The surface this binder covered lay on an LXG domain-containing protein from Paenibacillus, a mostly helical face edged by loops, where aromatic and aliphatic side chains sat among charged ones. All structures and binding effects here came from model predictions, and experiments might show something different.

Target sequence: MSSLIVIARNLNDSLTDYTTIHDGIFKKTLRKTVPIPFLFKAINFQELEQKLQTVHNDLSRYKTQVNDIRQSGSEDINKCNIFIEYVDKLIYAVQLLQGITRNLFLKSQGDNTYKLSEHTELVKRYETAVDAYYSLGDKMNSVFS

Starting design, a 63-residue minibinder: LPGETPAEKRRRHRNPFARIFIPGDPETEAAEALQAILNAIDDALGIDGDALFKLDSLLAFLQ

Backbone model:
């Protein structure tokens, strides 16, 4: 089993965690058969921020692991380059979500410096960053076909 | 995305976290099959993922 496949499986676990965190922050309201009281439940931003930092640290480790493989020459350099590009775009999306999560946490604690207009702009940048790594998905999948 | 249908765009914005597909890996094959079923359900229901995300984003700020 190639070492890139092992890292890709770990990356998939981190993507699952990331999805759970994203859904926890944004509370998908109309795609779930979820009771109304759940929709008004307070978000534990501190817990989600901690989990998001773990995801970020793991993604950084995967990038380092693929970099080491690329330098060793044990895998095709083009596959390694695609993998690193995908993880880089994903790290950037995670960083933007960390910023949004931090701002929402501070607001929940009484800090009123985070305005709706800033939130709207950061969420738009976050959506763009998500589109960037998502658009690399087919190219990334080609590494393992 | 180039060549993407409006329905595919709505699915992408609704579920931005596609897994890396590893051929022959039961977990990734099961995840892709489940995603295909969920996409078919969303299409049948006419769900607008962009509108839902904008609402979810506003609700997160208002909490």
């Amino acid at each position: 089993m190639s070492s890139l496949i092992v890292i890709a499986r770990n990356l998939n676990d981190s993507l699952t965690d990331y999805t759970t965190i994203h859904d926890g922050i944004f509370k998908k309201t109309l795609r779930k058969t979820v009771p109304i009281p759940f929709l008004f439940k307070a978000i534990n931003f501190q817990e989600l921020e901690q989990k998001l930092q773990t995801v970020h640290n793991d993604l950084s480790r995967y990038k380092t692991q693929v970099n080491d493989i690329r330098q060793s020459g044990s895998e095709d350099i083009n596959k390694c380059n695609i993998f690193i590009e995908y993880v880089d775009k994903l790290i950037y999306a995670v960083q933007l979500l960390q910023g949004i999560t931090r701002n929402l946490f501070l607001k929940s604690q009484g800090d009123n410096t985070y305005k709706l207009s800033e939130h709207t702009e950061l969420v738009k940048r976050y959506e763009t960053a998500v589109d960037a790594y998502y658009s690399l998905g087919d190219k990334m999948n080609s590494v393992f076909s | 995305l180039p060549g993407e249908t409006p329905a595919e765009k709505r699915r992408r914005h609704r579920n931005p976290f596609a897994r890396i597909f590893i051929p022959g890996d039961p977990e990734t094959e099961a995840a892709e099959a489940l995603q295909a079923i969920l996409n078919a359900i969303d299409d049948a229901l006419g769900i607008d993922g962009d509108a839902l995300f904008k609402l979810d984003s506003l609700l997160a700020f208002l909490q």

The starting design served as the first working design, and each mutant was built on and compared with whichever design led at the time. It could not be placed reliably on the target, so its residues had no known partners.

The first mutant carried R11Y, exchanging a positive charge in the binder's first helix for an aromatic ring. What R11Y did, basically, was leave predicted binding as it was. The placement remained uncertain, and the swap was set aside.

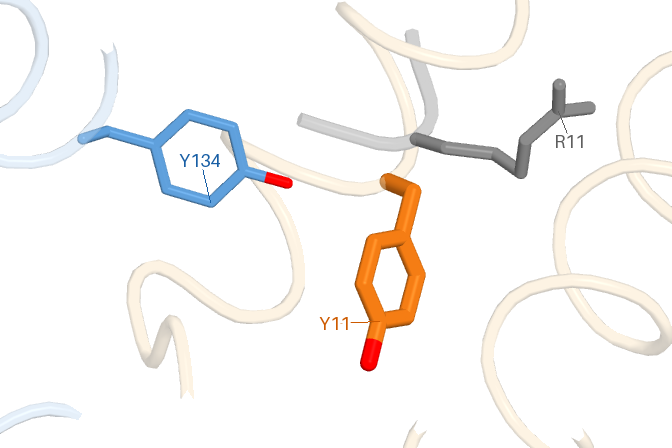
R11Y is shown near target Tyr134, with the old side chain in gray, the new one in orange and target residues in blue. In every panel, a dashed line is a polar contact in that particular model; the text goes by what most predictions agree on, which may be fewer bonds.

F61M replaced a ring in the binder's third helix, its partners unknown, with a flexible chain. Computed against the working design, the outcome was negative for binding. Methionine offers less flat surface than phenylalanine, which may have mattered, but no dependable pose emerged to check this. Phe61 stayed.

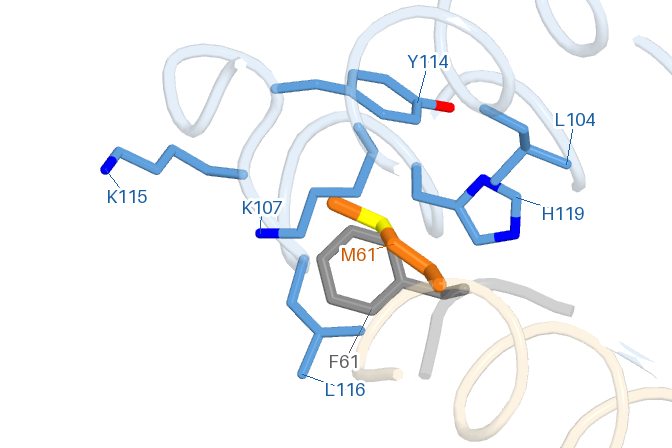
F61M is shown with target Leu104, Lys107, Tyr114, Lys115, Leu116 and His119.

L55N put a polar amide in place of a leucine in the same helix, again without known contacts. Swapped into the working design, it impaired predicted binding. The binder still had no settled position. Asparagine is a poorer helix former and less hydrophobic, so the cost may have fallen on the binder's own fold.

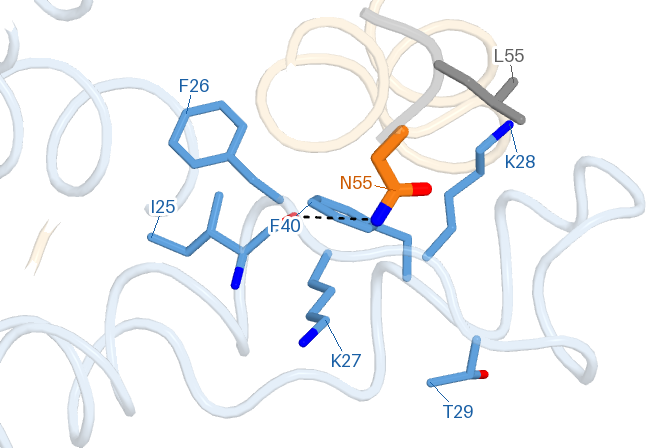
L55N is shown with target Ile25, Phe26, Lys27, Lys28, Thr29 and Phe40.

L59M traded another third-helix leucine of unknown role for a similarly sized hydrophobic residue. With L59M, the modelled complex seemed just as tightly bound. Met59 found no lasting partner on the target, which fitted the lack of effect, and it was not kept.

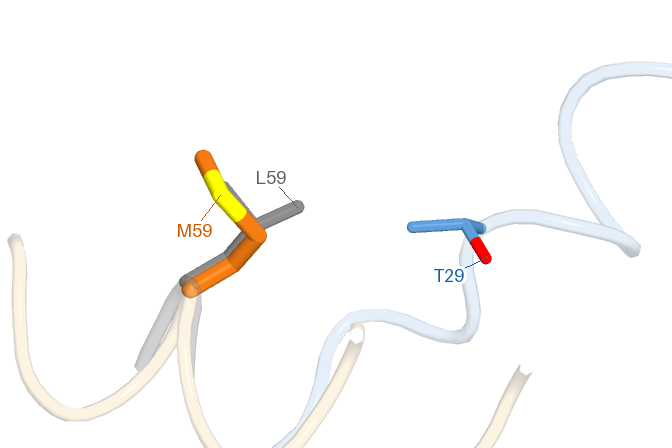
L59M is shown near target Thr29.

I47V trimmed one carbon from a binder loop residue with no assigned contacts. With I47V, the binder was predicted to hold the target about as firmly. The pose stayed unresolved, leaving nothing structural to interpret, and Ile47 remained.

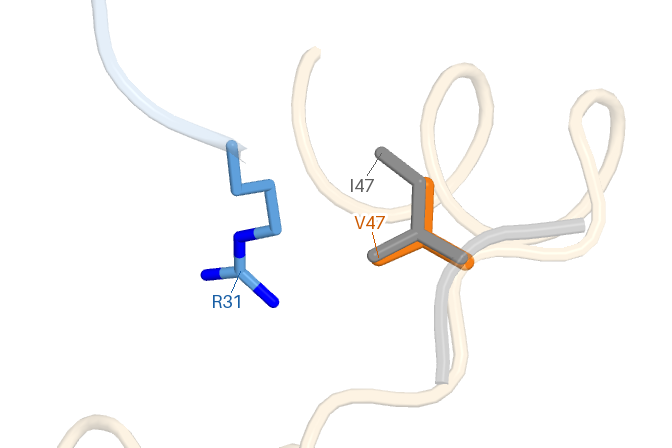
I47V is shown near target Arg31.

L58Y introduced a larger, aromatic side chain into the third helix, where the leucine's partners were unknown. What it did, in essence, was leave computed binding unchanged. Tyr58 rested against target Leu116, so there appeared to be room for a ring but no reward for one. The working design kept Leu58.

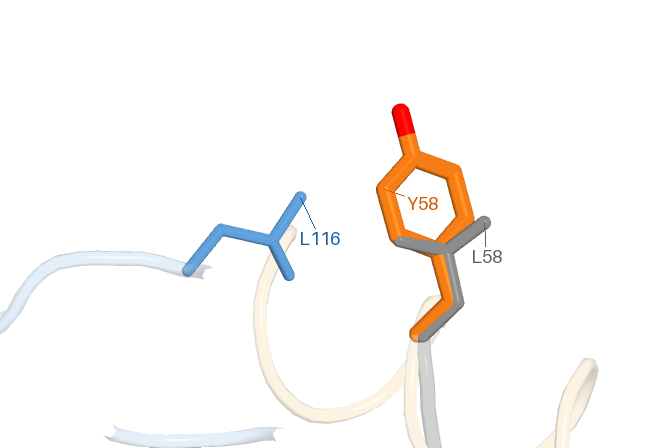
L58Y is shown with target Leu116.

D25A removed a negative charge from a binder loop that had yet to be located on the target. Computed against the working design, D25A came out unfavorable for binding. The mutant could not be positioned either. A lost charge pairing was one possible reason, and Asp25 was retained.

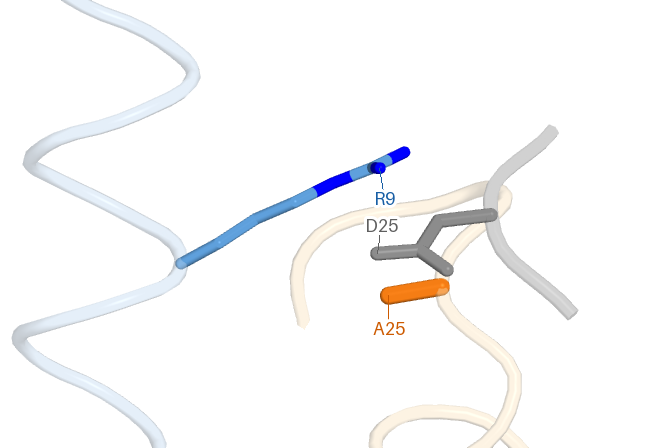
D25A is shown near target Arg9.

The next mutant combined F17Y and D25F in that loop with A60M in the third helix, all at sites without established contacts. Swapped in together, they weakened predicted binding. No trustworthy pose resulted. The loss echoed the earlier removal of Asp25, but could not be assigned to any one swap, and all were dropped.

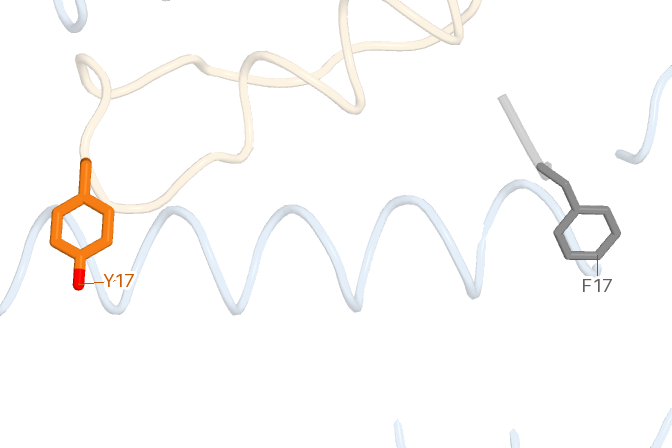
F17Y is shown with the old binder laid onto the new pose, where no target residue is close enough to be drawn.

H13Y and P16R in the first helix were then combined with A60V in the third, none of the old residues having known partners. With these swaps, the modelled complex seemed more tightly bound, and the mutant became the working design. The binder now had a defined position. Its Arg16 formed salt bridges with target Glu127 and Asp131, lay against Val130 and Tyr134, and made a backbone hydrogen bond to Tyr133. Binder Val60 nestled among target Phe26, Phe45 and Leu104, while binder Tyr13 had no consistent contact. Arginine plausibly suited an acidic patch with hydrophobic neighbors, and removing proline may have steadied the helix, but the swaps were not tested separately.

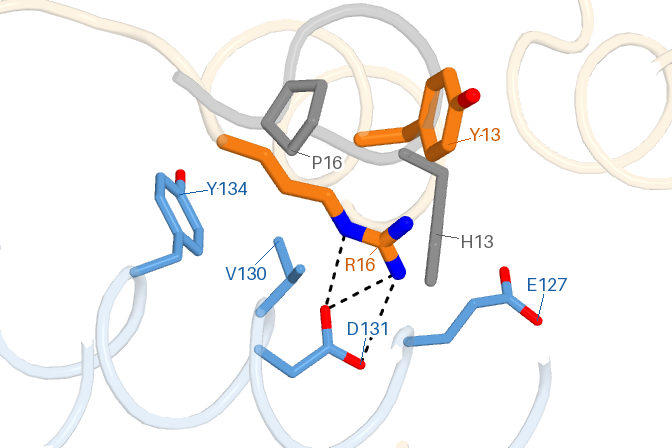
P16R and H13Y are shown with target Glu127, Val130, Asp131 and Tyr134.

R11Y was tried again in this new setting, where binder Arg11 only grazed target Tyr134. With R11Y, the binder held the target just as firmly in the prediction. The tyrosine likewise only brushed Tyr134, suggesting a position too peripheral for either side chain to matter. Arg11 stayed.

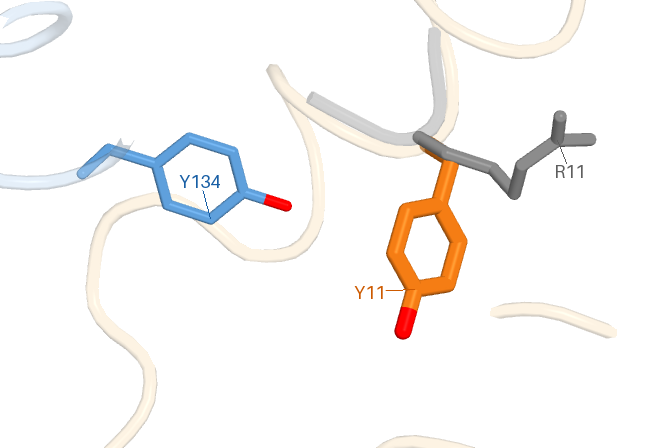
R11Y is shown beside target Tyr134.

I20L altered a binder loop residue that sat against target Tyr86, Met140 and Phe144 and made a backbone hydrogen bond to Asn12. What the swap did, basically, was leave predicted binding where it stood. Leu20 preserved those contacts and added target Leu11, while binder Ile22 took over from Pro23 in touching target Phe144. This hydrophobic patch apparently accepted either isomer, and Ile20 was kept.

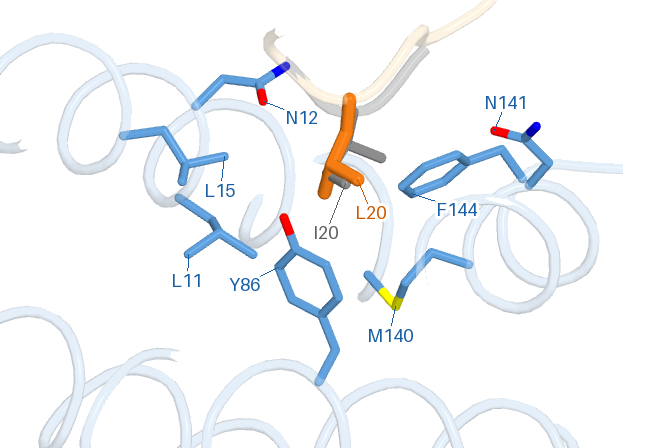
I20L is shown with target Leu11, Asn12, Leu15, Tyr86, Met140, Asn141 and Phe144.

R16M, D25K and D56F were made together. Binder Arg16 had been bridging to target Glu127 and Asp131, and binder Asp25 to target Arg9. Binder Asp56 lay along target Phe26, Lys27 and Thr29, hydrogen bonding to the backbone of Lys28 and Thr29. Computed against the working design, the outcome was strongly negative for binding. The binder lost its defined position. Methionine could not form the salt bridges, lysine would face a positive arginine, and phenylalanine could not accept the hydrogen bonds. Any of these might explain the drop, and the mutant was discarded.

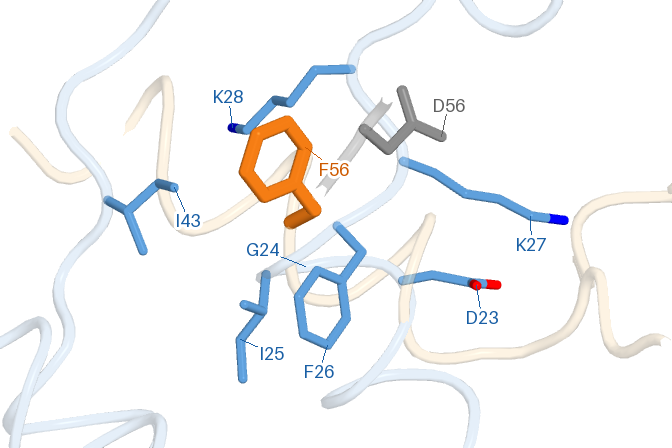
D56F is shown with the mutant laid onto the earlier design's pose, near target Ile25, Phe26, Lys27, Lys28 and Ile43.

D50Y, L52N and S57G all fell in the third helix. Binder Asp50 sat close to the similarly charged target Glu127, and binder Leu52 just skimmed target Thr29. Binder Ser57 touched target Phe26 and Val123 and had a backbone hydrogen bond to His119. Introduced into the working design, the set impaired computed binding. The placement became unreliable. Glycine and asparagine may have loosened the helix, outweighing any relief from charge repulsion, though the individual effects were unknown. None was carried forward.

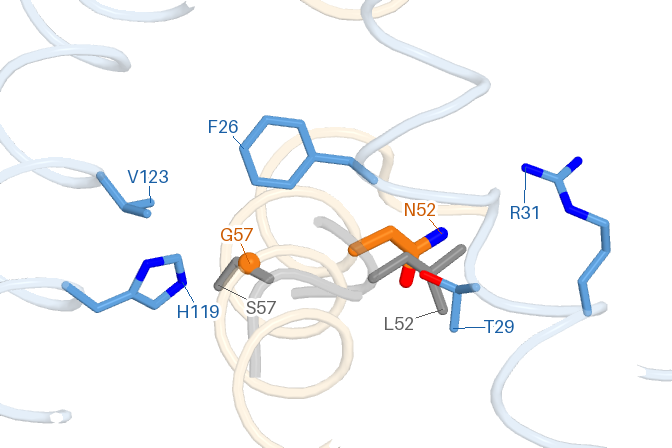
S57G and L52N are shown with target Phe26, Thr29, Arg31, His119 and Val123.

D50E on its own lengthened the binder's acidic side chain next to target Glu127 by one carbon. With D50E, the predicted complex seemed far more tightly bound, and this became the working design. Glu50 had no persistent target contact, and the close approach of negative charges was gone. Binder Arg12 now leaned on target Asp131, and binder Ser57 gained a further hydrogen bond to target His119 while losing touch with Val123. The longer chain may have let the charge turn away, and glutamate also favors helices more than aspartate does, although the contacts alone hardly explained so large a gain.

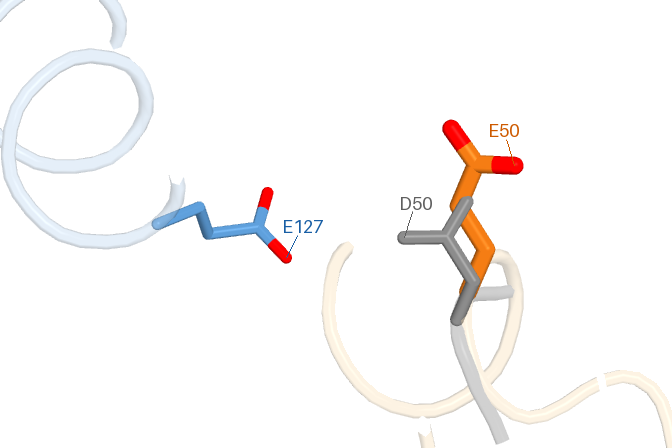
D50E is shown with target Glu127.

V60A returned the binder's Val60, then surrounded by target Ile25, Phe26, Phe45 and Leu104, to alanine. With V60A, the binder was expected to hold the target about as firmly. Ala60 reached only Phe26, so filling this hydrophobic hollow with valine apparently added little. That hinted that the earlier gain owed more to the first-helix swaps, though the background had since changed. Val60 stayed.

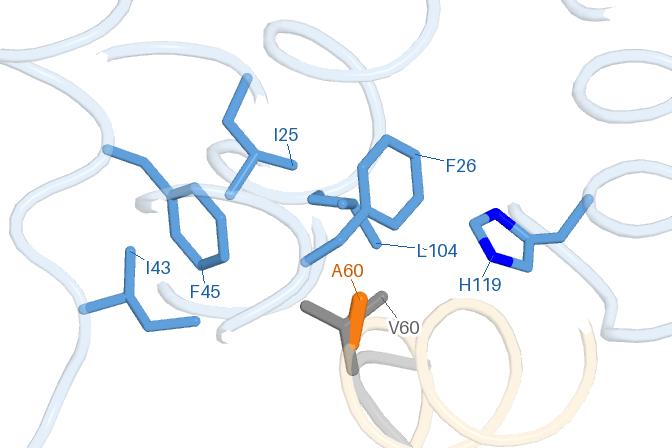
V60A is shown with target Ile25, Phe26, Ile43, Phe45, Leu104 and His119.

S57E placed a long, charged side chain where binder Ser57 lay against target Phe26 and hydrogen bonded to His119. What S57E did was sharply reduce predicted binding. The binder could no longer be placed with any certainty. The site was probably too tight and too sheltered for glutamate, and the serine was retained.

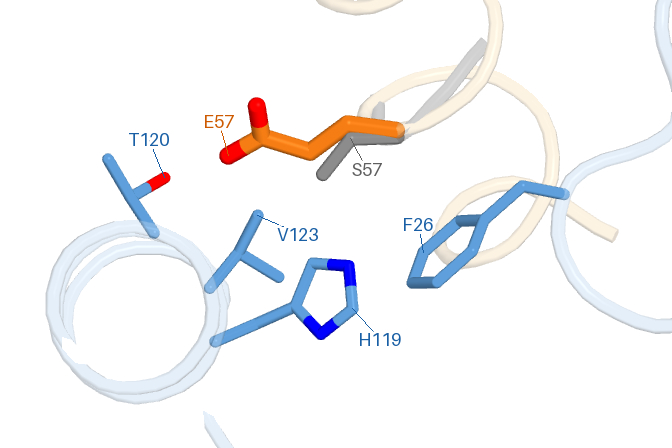
S57E is shown with target Phe26, His119, Thr120 and Val123.

F21E changed a binder loop residue whose only target contact was a backbone hydrogen bond to Asn141. Computed against the working design, the result was negative for binding. Glu21 kept that bond and even settled against Asn141, so the contacts did not account for the loss. The ring may have been supporting the loop's shape, and Phe21 remained.

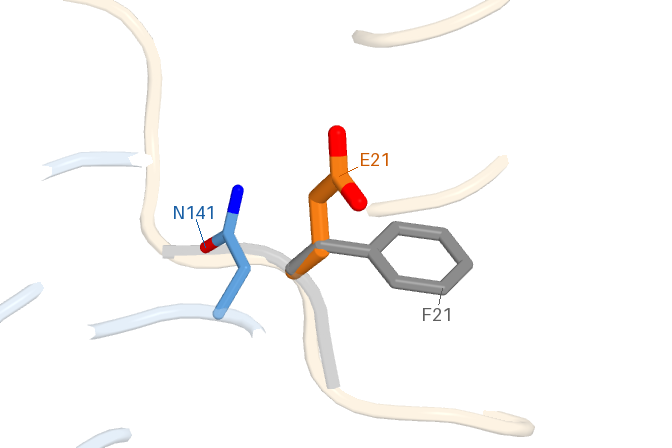
F21E is shown with target Asn141.

R19I replaced an arginine in the same loop, which touched target Asn12 and hydrogen bonded to target Thr16. Swapped into the working design, R19I boosted predicted binding and was kept. Ile19 still touched Asn12 but gave up the hydrogen bond. Binder Arg16 also lost its salt bridge to target Asp131, and binder Ile22 its contact with target Arg9. The contacts therefore offered no explanation, though a branched, less flexible side chain may have helped to order the loop.

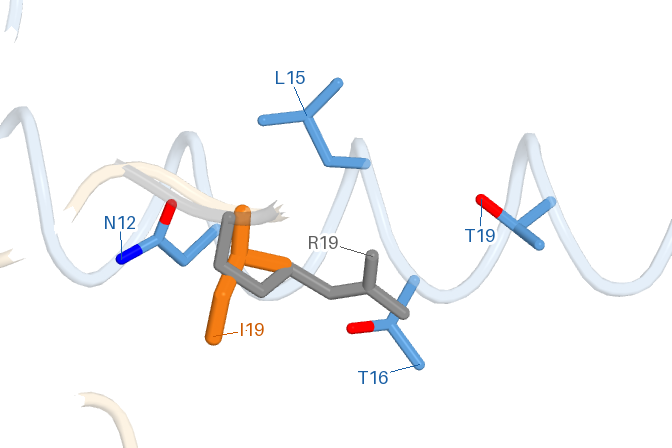
R19I is shown with target Asn12, Leu15, Thr16 and Thr19.

That mutant was the best design overall, carrying H13Y, P16R, R19I, D50E and A60V. It had a confidently modelled interface and was predicted to bind far better than the start.

Final design: LPGETPAEKRRRYRNRFAIIFIPGDPETEAAEALQAILNAIDDALGIDGEALFKLDSLLVFLQ

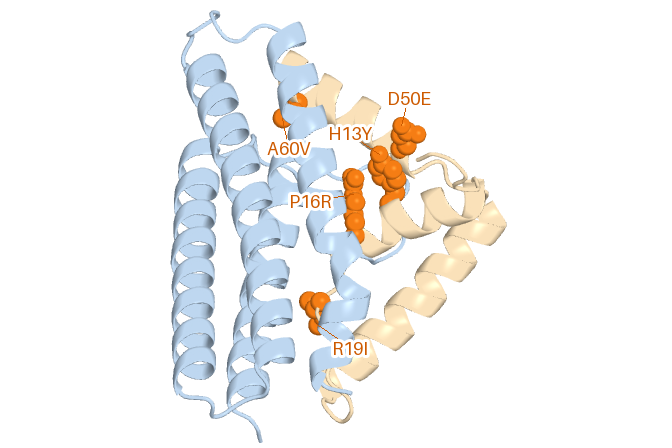
The whole final complex is shown with the target in pale blue, the binder in pale orange and the side chains that differ from the start as orange spheres.

Taken together, the predictions favored a binder that met the target's acidic patch with positive charge. In the final model, binder Arg16 paired with target Glu127 and binder Arg12 with target Asp131, while binder Tyr13 hydrogen bonded to Glu127. At nearby binder position 50, glutamate was much preferred to aspartate.

In the binder's loop, the predictions favored isoleucine over arginine at 19, isoleucine or leucine at 20 against target Tyr86, Met140 and Phe144, phenylalanine over glutamate at 21, and aspartate at 25 opposite target Arg9.

The third helix gathered around target Phe26, using binder Phe53, Asp56, a small hydrogen-bonding Ser57, and valine or alanine at 60. Binder Phe61, favored over methionine, lay against target Lys107, Tyr114, Lys115, Leu116 and His119. Binder positions 11, 47, 58 and 59 tolerated the swaps tried without predicted gain. The changes to avoid, by these predictions, were a long acidic side chain at 57, asparagine at 55, loss of the acid at 25, and stripping away the salt bridges and backbone-binding groups of positions 16, 25 and 56 together.